Tuning a minibinder against a Verrucomicrobiota STAS domain-containing protein

A phenylalanine stands out at this site, a large aromatic side chain on a target helix with aspartates close by on either side. The target is a STAS domain-containing protein from Verrucomicrobiota, and its partner here is an 80-residue minibinder. Nothing was measured at the bench, so every structure and outcome below is a computed prediction.

Target sequence: MESSIQVGVNGPAVWVRVEGKGSFLNSGNFKEFAREMVNRGYREFVVDLENCVMMDSTFMGTLAGVALRLKELGQGNLHVVHCRQRSRELLSGLGLDQIFDIHANGSAAPECELLKNQPKPASSEGEKEERAKEMLDAHEALCEAAPENLARFKDVLDFLKQDLRHETASK

Starting binder sequence: HIYMARDPANLEERERELEAAIREVEAGEPGPGGEVQVVLVQDGIETSFPMDYEEDKEGALRLLRRLLSTTRREIREARQ

A model of the two together, with the target as the first chain:
Amino acid sequence: MESSIQVGVNGPAVWVRVEGKGSFLNSGNFKEFAREMVNRGYREFVVDLENCVMMDSTFMGTLAGVALRLKELGQGNLHVVHCRQRSRELLSGLGLDQIFDIHANGSAAPECELLKNQPKPASSEGEKEERAKEMLDAHEALCEAAPENLARFKDVLDFLKQDLRHETASK
Amino acid sequence: HIYMARDPANLEERERELEAAIREVEAGEPGPGGEVQVVLVQDGIETSFPMDYEEDKEGALRLLRRLLSTTRREIREARQ
């Protein structure tokens, strides 16, 4: 399944459009994009799930990380729009409805201008440590958002922490 | 490419899938490309681990064996 994350700016809001599957393949590039936009002063993020068919835990955790960063700054929100029932159940199952402002489709979404066709995929050339760190950060954000996620992802977290310790030691 | 069932009622199927995946990785003959992707599905939620089989066989086996051990424990607990 081909998937893409399209990003743009519409007035004061950062728009993130998920086409197909939101996954770990796009999460690192999205995380860096979001960090830059927050550094530039943006505080409103709109995640458009109109054409989203699936999201994995790394992508949802990356969204959670952005929302938690905005909360830490004391300003702004992450909004999810055109959220179909399946996606809402996924997000609510992870407790993310507590930190996202989720809309089924009743509110009109702002017009979106695409600044890029697709985010660059994360580099796969020997950047294993960076990918593991991004996955770890995403799952830690999920656990921060909802404590019940700790039990859900315990084996994932333990594996990623041990894997990173091994790679750091060998460098 | 490895995909594991997420339904708790299918723990025995998950065990079989993990055992088969371990045998495939241990055999050491992936198709062209060489990349292994382990996908854990739990409560309808996917967690994907991008592993380059040619460079990370040991890591893939560590993850798969950890998941298998956890699955076997859950099977024992469900039978009690």
């Amino acid at each position: 399944m081909e998937s893409s994350i399209q990003v743009g700016v519409n007035g004061p809001a950062v728009w993130v459009r998920v086409e197909g599957k939101g996954s770990f393949l796009n999460s690192g590039n999205f995380k860096e994009f979001a960090r830059e936009m927050v550094n530039r002063g943006y505080r409103e993020f709109v995640v458009d799930l109109e054409n989203c068919v699936m999201m994995d835990s790394t992508f949802m955790g990356t969204l959670a990380g952005v929302a938690l960063r905005l909360k830490e700054l004391g300003q702004g929100n992450l909004h999810v729009v055109h959220c179909r029932q399946r996606s809402r159940e996924l997000l609510s199952g992870l407790g993310l409805d507590q930190i996202f402002d989720i809309h089924a489709n009743g509110s009109a979404a702002p017009e979106c201008e695409l600044l890029k066709n697709q985010p660059k995929p994360a580099s796969s050339e020997g950047e294993k440590e960076e990918r593991a760190k991004e996955m770890l950060d995403a799952h830690e954000a999920l656990c921060e958002a909802a404590p019940e996620n700790l039990a859900r992802f315990k084996d994932v977290l333990d594996f990623l922490k041990q894997d990173l310790r091994h790679e750091t030691a060998s460098k | 490419h490895i995909y594991m069932a997420r339904d708790p009622a299918n723990l025995e199927e998950r065990e079989r899938e993990l055992e088969a995946a371990i045998r495939e990785v241990e055999a050491g003959e992936p198709g062209p490309g060489g990349e292994v992707q382990v996908v854990l599905v739990q409560d309808g939620i996917e967690t994907s681990f991008p592993m380059d089989y040619e460079e990370d066989k040991e890591g893939a086996l560590r993850l798969l064996r950890r998941l298998l051990s956890t699955t076997r424990r859950e099977i024992r607990e469900a039978r009690q």

That phenylalanine is the target's F159, and in the starting model binder residues F49 and L63 both lie against it. The binder's third strand, which includes I45 through P50, makes a backbone hydrogen bond with target S57 and covers several nonpolar side chains. Its second helix faces target D158 and D163.

The first mutant, L40I, probably makes no difference to predicted binding. L40, on the binder's second strand, only grazes target V156, and isoleucine has no lasting contact with the target. There seems to be little interface here to gain or lose, and the starting design remains the current lead.

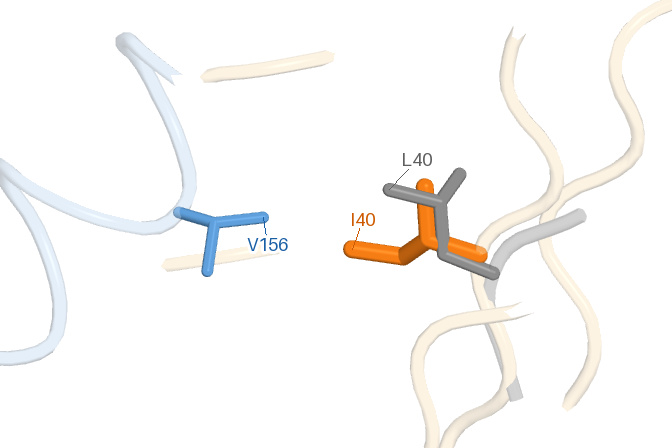
L40I near target V156, with the old side chain in gray, the new one in orange and the target in blue. Here and below, any dashes link polar atoms that lie close in one sampled model; some don't hold up in repeat predictions, and the text doesn't count them.

With R66K, the modelled interaction is undisturbed. R66, on the binder's second helix, forms a salt bridge with target D158, whereas the shorter lysine rests against target D155. Either way a positive side chain stays beside an acidic patch, and the salt bridge itself looks dispensable. The current lead keeps arginine.

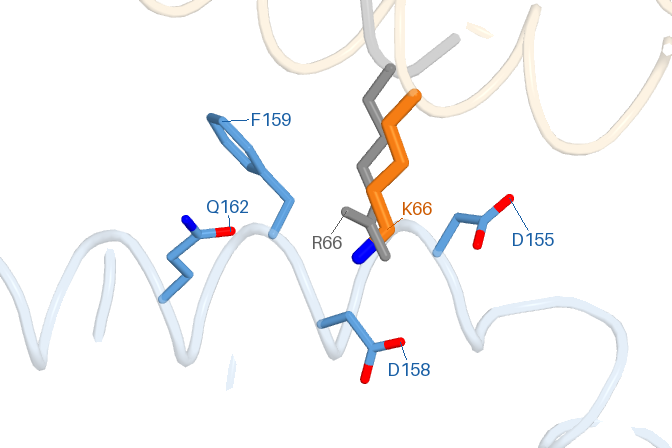
R66K with target D155, D158, F159 and Q162.

Predicted affinity after L63S stands level with that of the current lead. Serine is much smaller and more polar than leucine, yet from this spot on the second helix it still touches target F159. Binder I45 also picks up target F153. A large hydrophobic side chain is apparently not essential at position 63, but serine offers no advantage and is not kept.

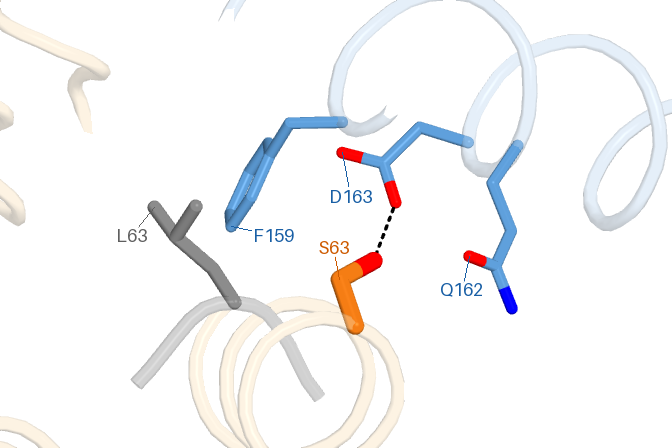
L63S with target F159, Q162 and D163.

A quick pass on D43Y suggests it is binding-neutral in the model. The binder's loop aspartate forms a salt bridge with target R152, which tyrosine merely brushes, while binder R66 settles against target D158. Losing a charge pair may sound costly, but such pairs often contribute little when water competes for both partners. D43 stays.

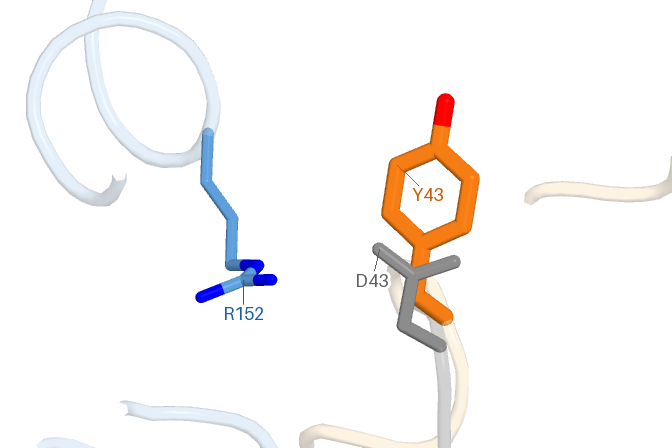
D43Y beside target R152.

Q37Y probably leaves predicted binding where it is. Glutamine on the binder's second strand has no persistent target partner at this stage, and tyrosine reaches the ring of target F24. Binder R66 again leans on target D158. The added aromatic contact looks attractive but brings no clear benefit, so it is not carried forward.

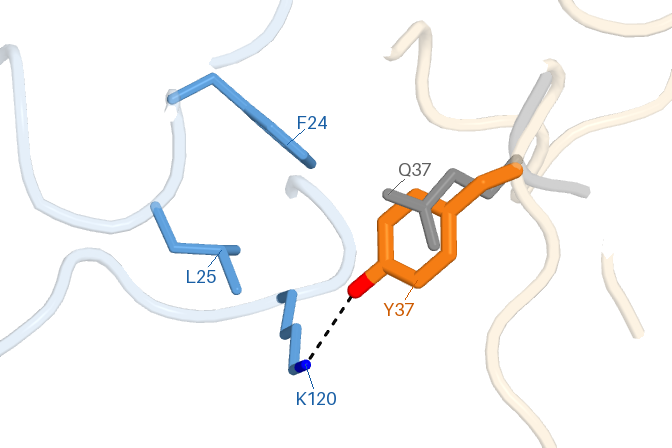
Q37Y with target F24, L25 and K120.

Due to G59K, the predicted interaction is reinforced. Glycine on the binder's second helix hardly reaches target F159. Lysine lies along target F159 and D163 and forms a salt bridge with the latter. The likely explanation is that both parts of the side chain are put to use, with the methylenes covering the aromatic ring and the charged tip meeting the acid beside it.

Elsewhere, binder R62 gives up its own salt bridge to target D163, binder T47 loses touch with target V156, and binder R66 gains contact with target D155. The balance is still favorable, and this mutant becomes the current lead.

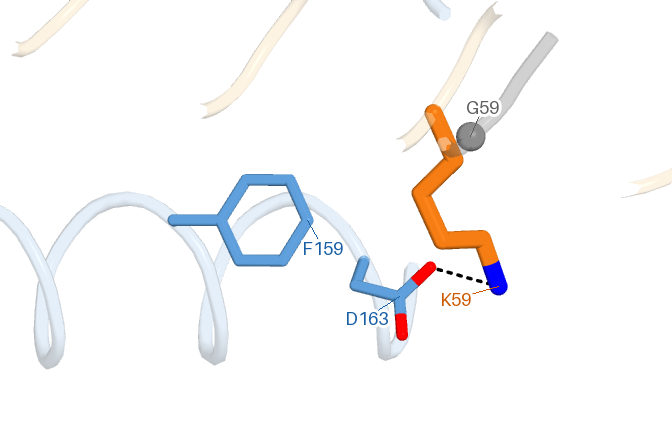
G59K with target F159 and D163.

Computed affinity after T47K stands below that of the current lead. Threonine on the binder's third strand hydrogen bonds to target S57. Lysine drops that bond and reaches further, touching target F153 and V156, bonding to the backbone of R152 and pairing with D155. Binder I45, E46 and P50 also gain contacts, with target F153, D56 and M135 respectively.

Against those gains, binder Q42 loses its hydrogen bond to the target's R152 backbone, binder D43 loses its salt bridge to the same residue, and binder I45 comes away from target S57. Plausibly the long lysine disrupts an arrangement that the compact, strand-favoring threonine supports. T47 stays.

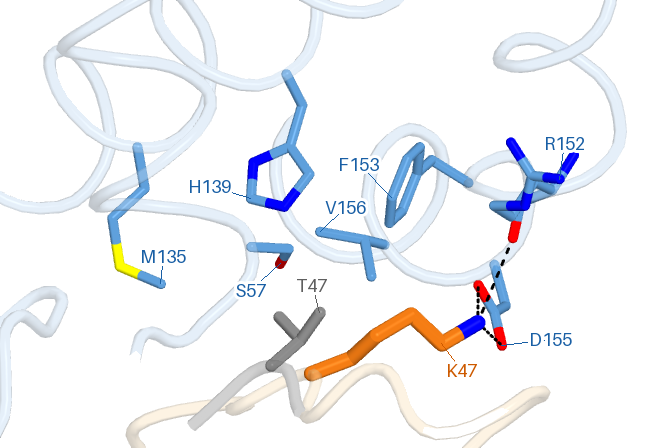
T47K with target S57, R152, F153, D155 and V156 among the surrounding residues.

On a quick pass, F49L seems neutral for predicted binding. Phenylalanine on the third strand sits among target M135, V156, F159 and L160, while the smaller leucine only skims M135, V156 and L160. Other binder residues may make up the difference, since P50 meets target M135, M51 meets target F159, and E35 pairs with target R131. The current lead retains F49.

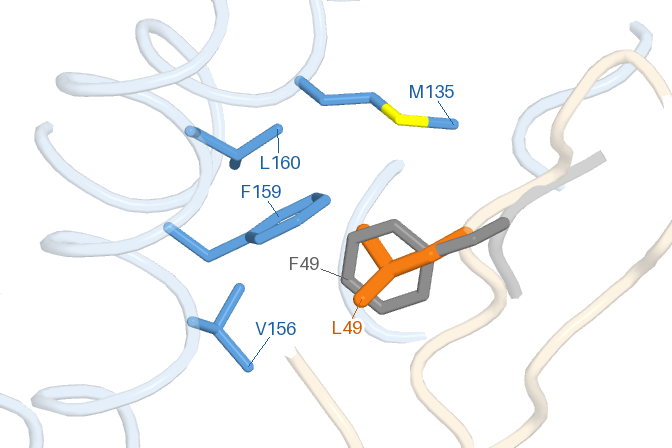
F49L with target M135, V156, F159 and L160.

D43Q probably has no effect on modelled binding. The binder loop's salt bridge to target R152 becomes a hydrogen bond from a neutral amide. Taken with the tyrosine mutant, this suggests that position 43 does not need a negative charge. The substitution is not kept.

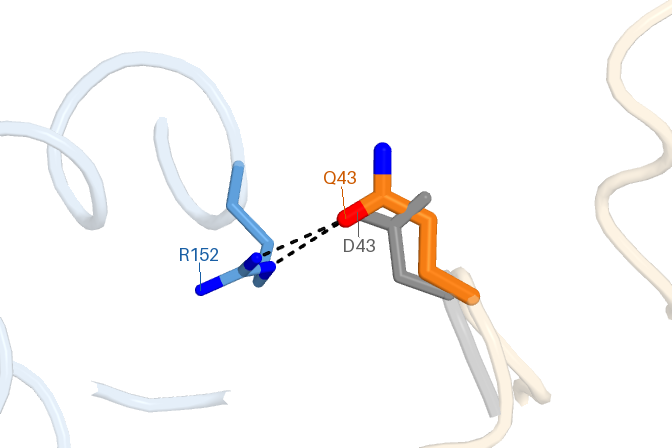
D43Q beside target R152.

With L67M, the computed interaction is essentially unchanged. Leucine and methionine both rest against target D155 from the binder's second helix. One sizeable nonpolar side chain replaces another beside a carboxylate, so the local chemistry presumably changes little. The current lead is unaltered.

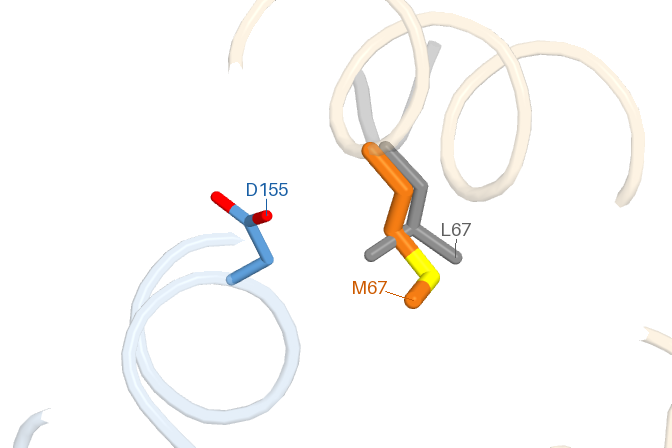
L67M beside target D155.

Predicted affinity after Y53D stands far above that of the current lead. The tyrosine sits in a binder loop with no stable hold on the target, whereas aspartate forms a salt bridge with target K128. Its binder neighbor D52 also pairs with target R131, so a more acidic loop seems to engage this basic stretch of target helix as a unit.

The gain comes despite binder E55 ending up near the like-charged target E167. Binder E46 also loses a backbone hydrogen bond to target S57, though the backbone-to-backbone link survives, and binder F49 loses target L160. The current lead now carries G59K+Y53D.

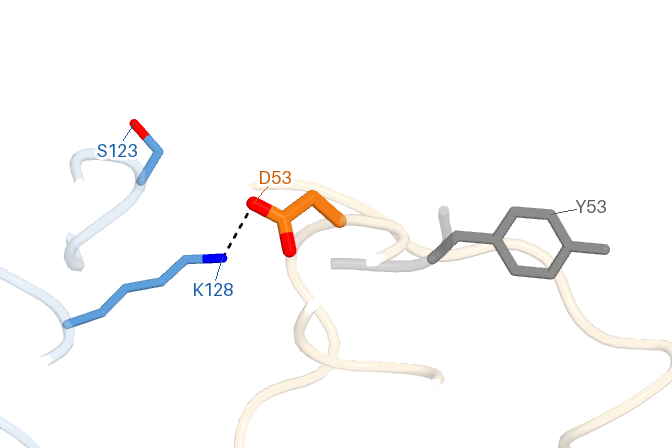
Y53D with target S123 and K128.

A quick look at D56E finds it binding-neutral in the prediction. The binder's D56, on the second helix, has a salt bridge with target K128, and the longer glutamate touches that lysine without pairing with it. With binder D53 already serving the same lysine, the exact geometry here may matter little. Aspartate is retained.

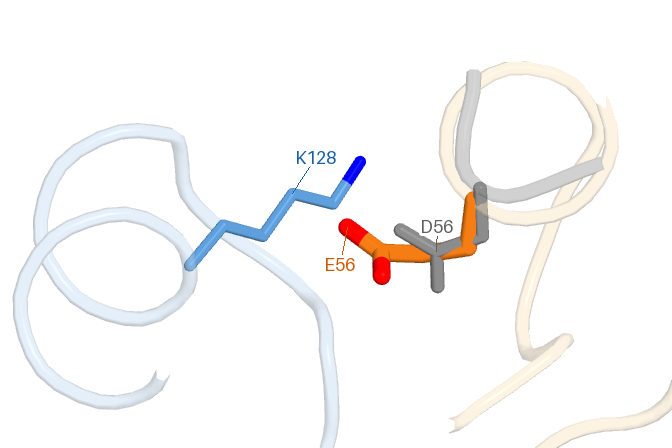
The binder's D56E beside target K128.

Q37E probably makes no difference to computed binding. In the current lead, binder Q37 lies against target F24, and glutamate keeps that contact while adding a salt bridge to target K21. Neither an aromatic ring nor a charge has paid off at this strand position, which suggests that it is peripheral. Q37 stays.

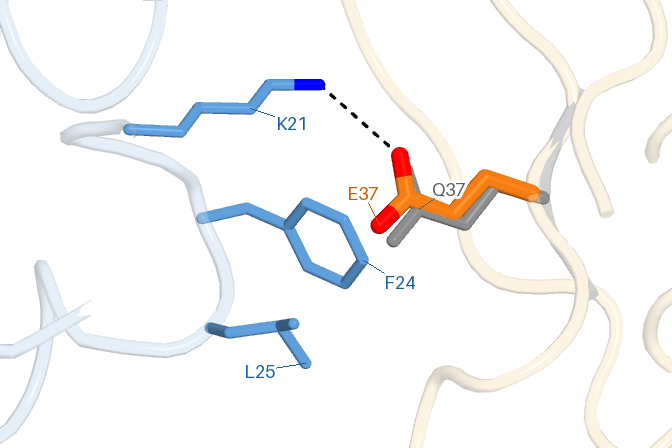
Q37E with target K21, F24 and L25.

Due to L63P, the modelled interaction is undermined. Proline still touches target F159, but contacts shift along the binder's second helix. Binder K59 comes off target F159 and binder L67 off target D155, while binder R62 moves onto that F159 and binder R66 pairs with that D155.

Serine was tolerated here in an earlier background, so the loss of leucine's bulk is an unlikely explanation. Proline lacks the amide hydrogen that a helix relies on, and it probably distorts the segment presenting K59. The current lead keeps L63.

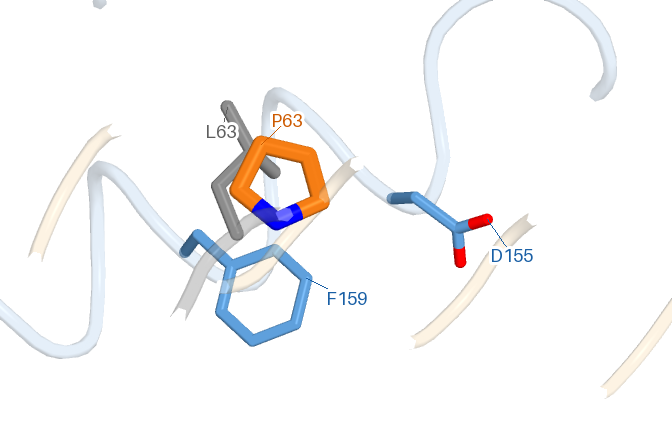
L63P with target D155 and F159.

Expected affinity after R66W stands level with that of the current lead. Arginine by now contacts target D155 and hydrogen bonds to target Q162, and tryptophan keeps only the D155 contact. Binder I45 gains target F153, while binder Q42 loses its bond to the target's R152 backbone. Position 66 apparently does not even require a positive charge, though arginine remains in place.

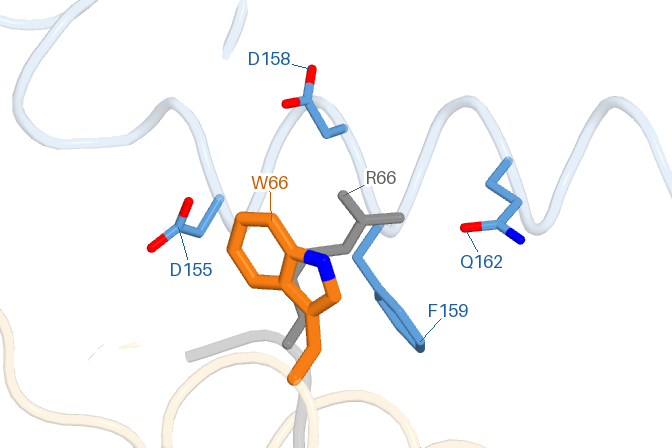
R66W with target D155, D158, F159 and Q162.

On a quick pass, L67A seems to help predicted binding. Leucine presses against target D155, which alanine scarcely reaches. Meanwhile binder I45 gains target F153, binder L63 gains target V156, and binder R66 gains target D158. Since the similarly bulky methionine changed nothing, a reasonable inference is that a small side chain relieves crowding beside the aspartate and lets the second helix seat better. The substitution is carried forward.

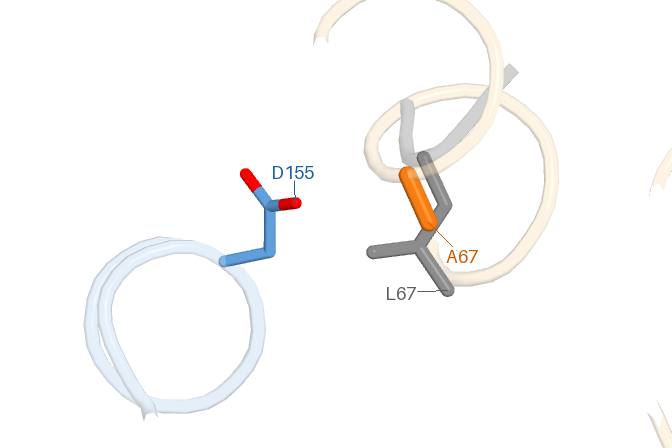
L67A beside target D155.

The best design overall is G59K+Y53D+L67A, which has a confidently modelled interface and ranks far above the start in predicted binding.

Its sequence: HIYMARDPANLEERERELEAAIREVEAGEPGPGGEVQVVLVQDGIETSFPMDDEEDKEKALRLLRRALSTTRREIREARQ

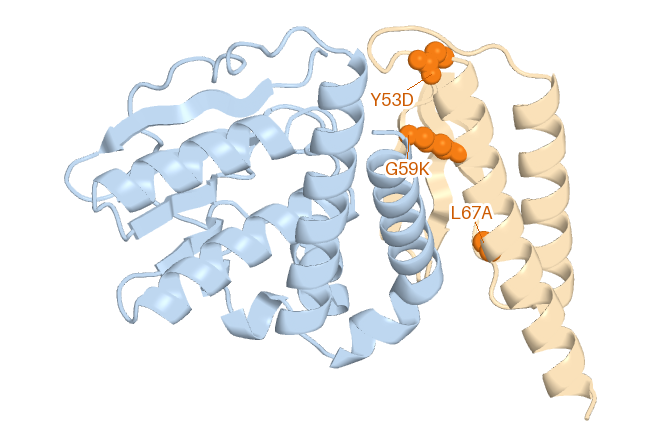
The whole final complex, with the target in pale blue, the binder in pale orange and the side chains of G59K+Y53D+L67A as orange spheres.

For this target, the predictions favor a binder strand laid against target S57, with the binder's E46 backbone and a compact T47 supplying hydrogen bonds. Nonpolar binder residues flank that link: I45 meets target L94 and F153, F49 meets target M135 and F159, and P50 meets target F24. Beyond the strand, the clearest preference is an acidic residue at binder position 53, in an acidic stretch facing target K128 and R131. The models also favor a long, positive side chain at binder position 59, spanning target F159 and D163, and a small one at position 67, opposite target D155.

Binder positions 37, 40, 43, 56 and 66 tolerate the substitutions tried, as do 49 with leucine and 63 with serine, though none gains from them. What the predictions disfavor is proline at 63 in the contact helix and a long lysine at 47, where the new contacts come at the expense of existing ones with target S57 and R152.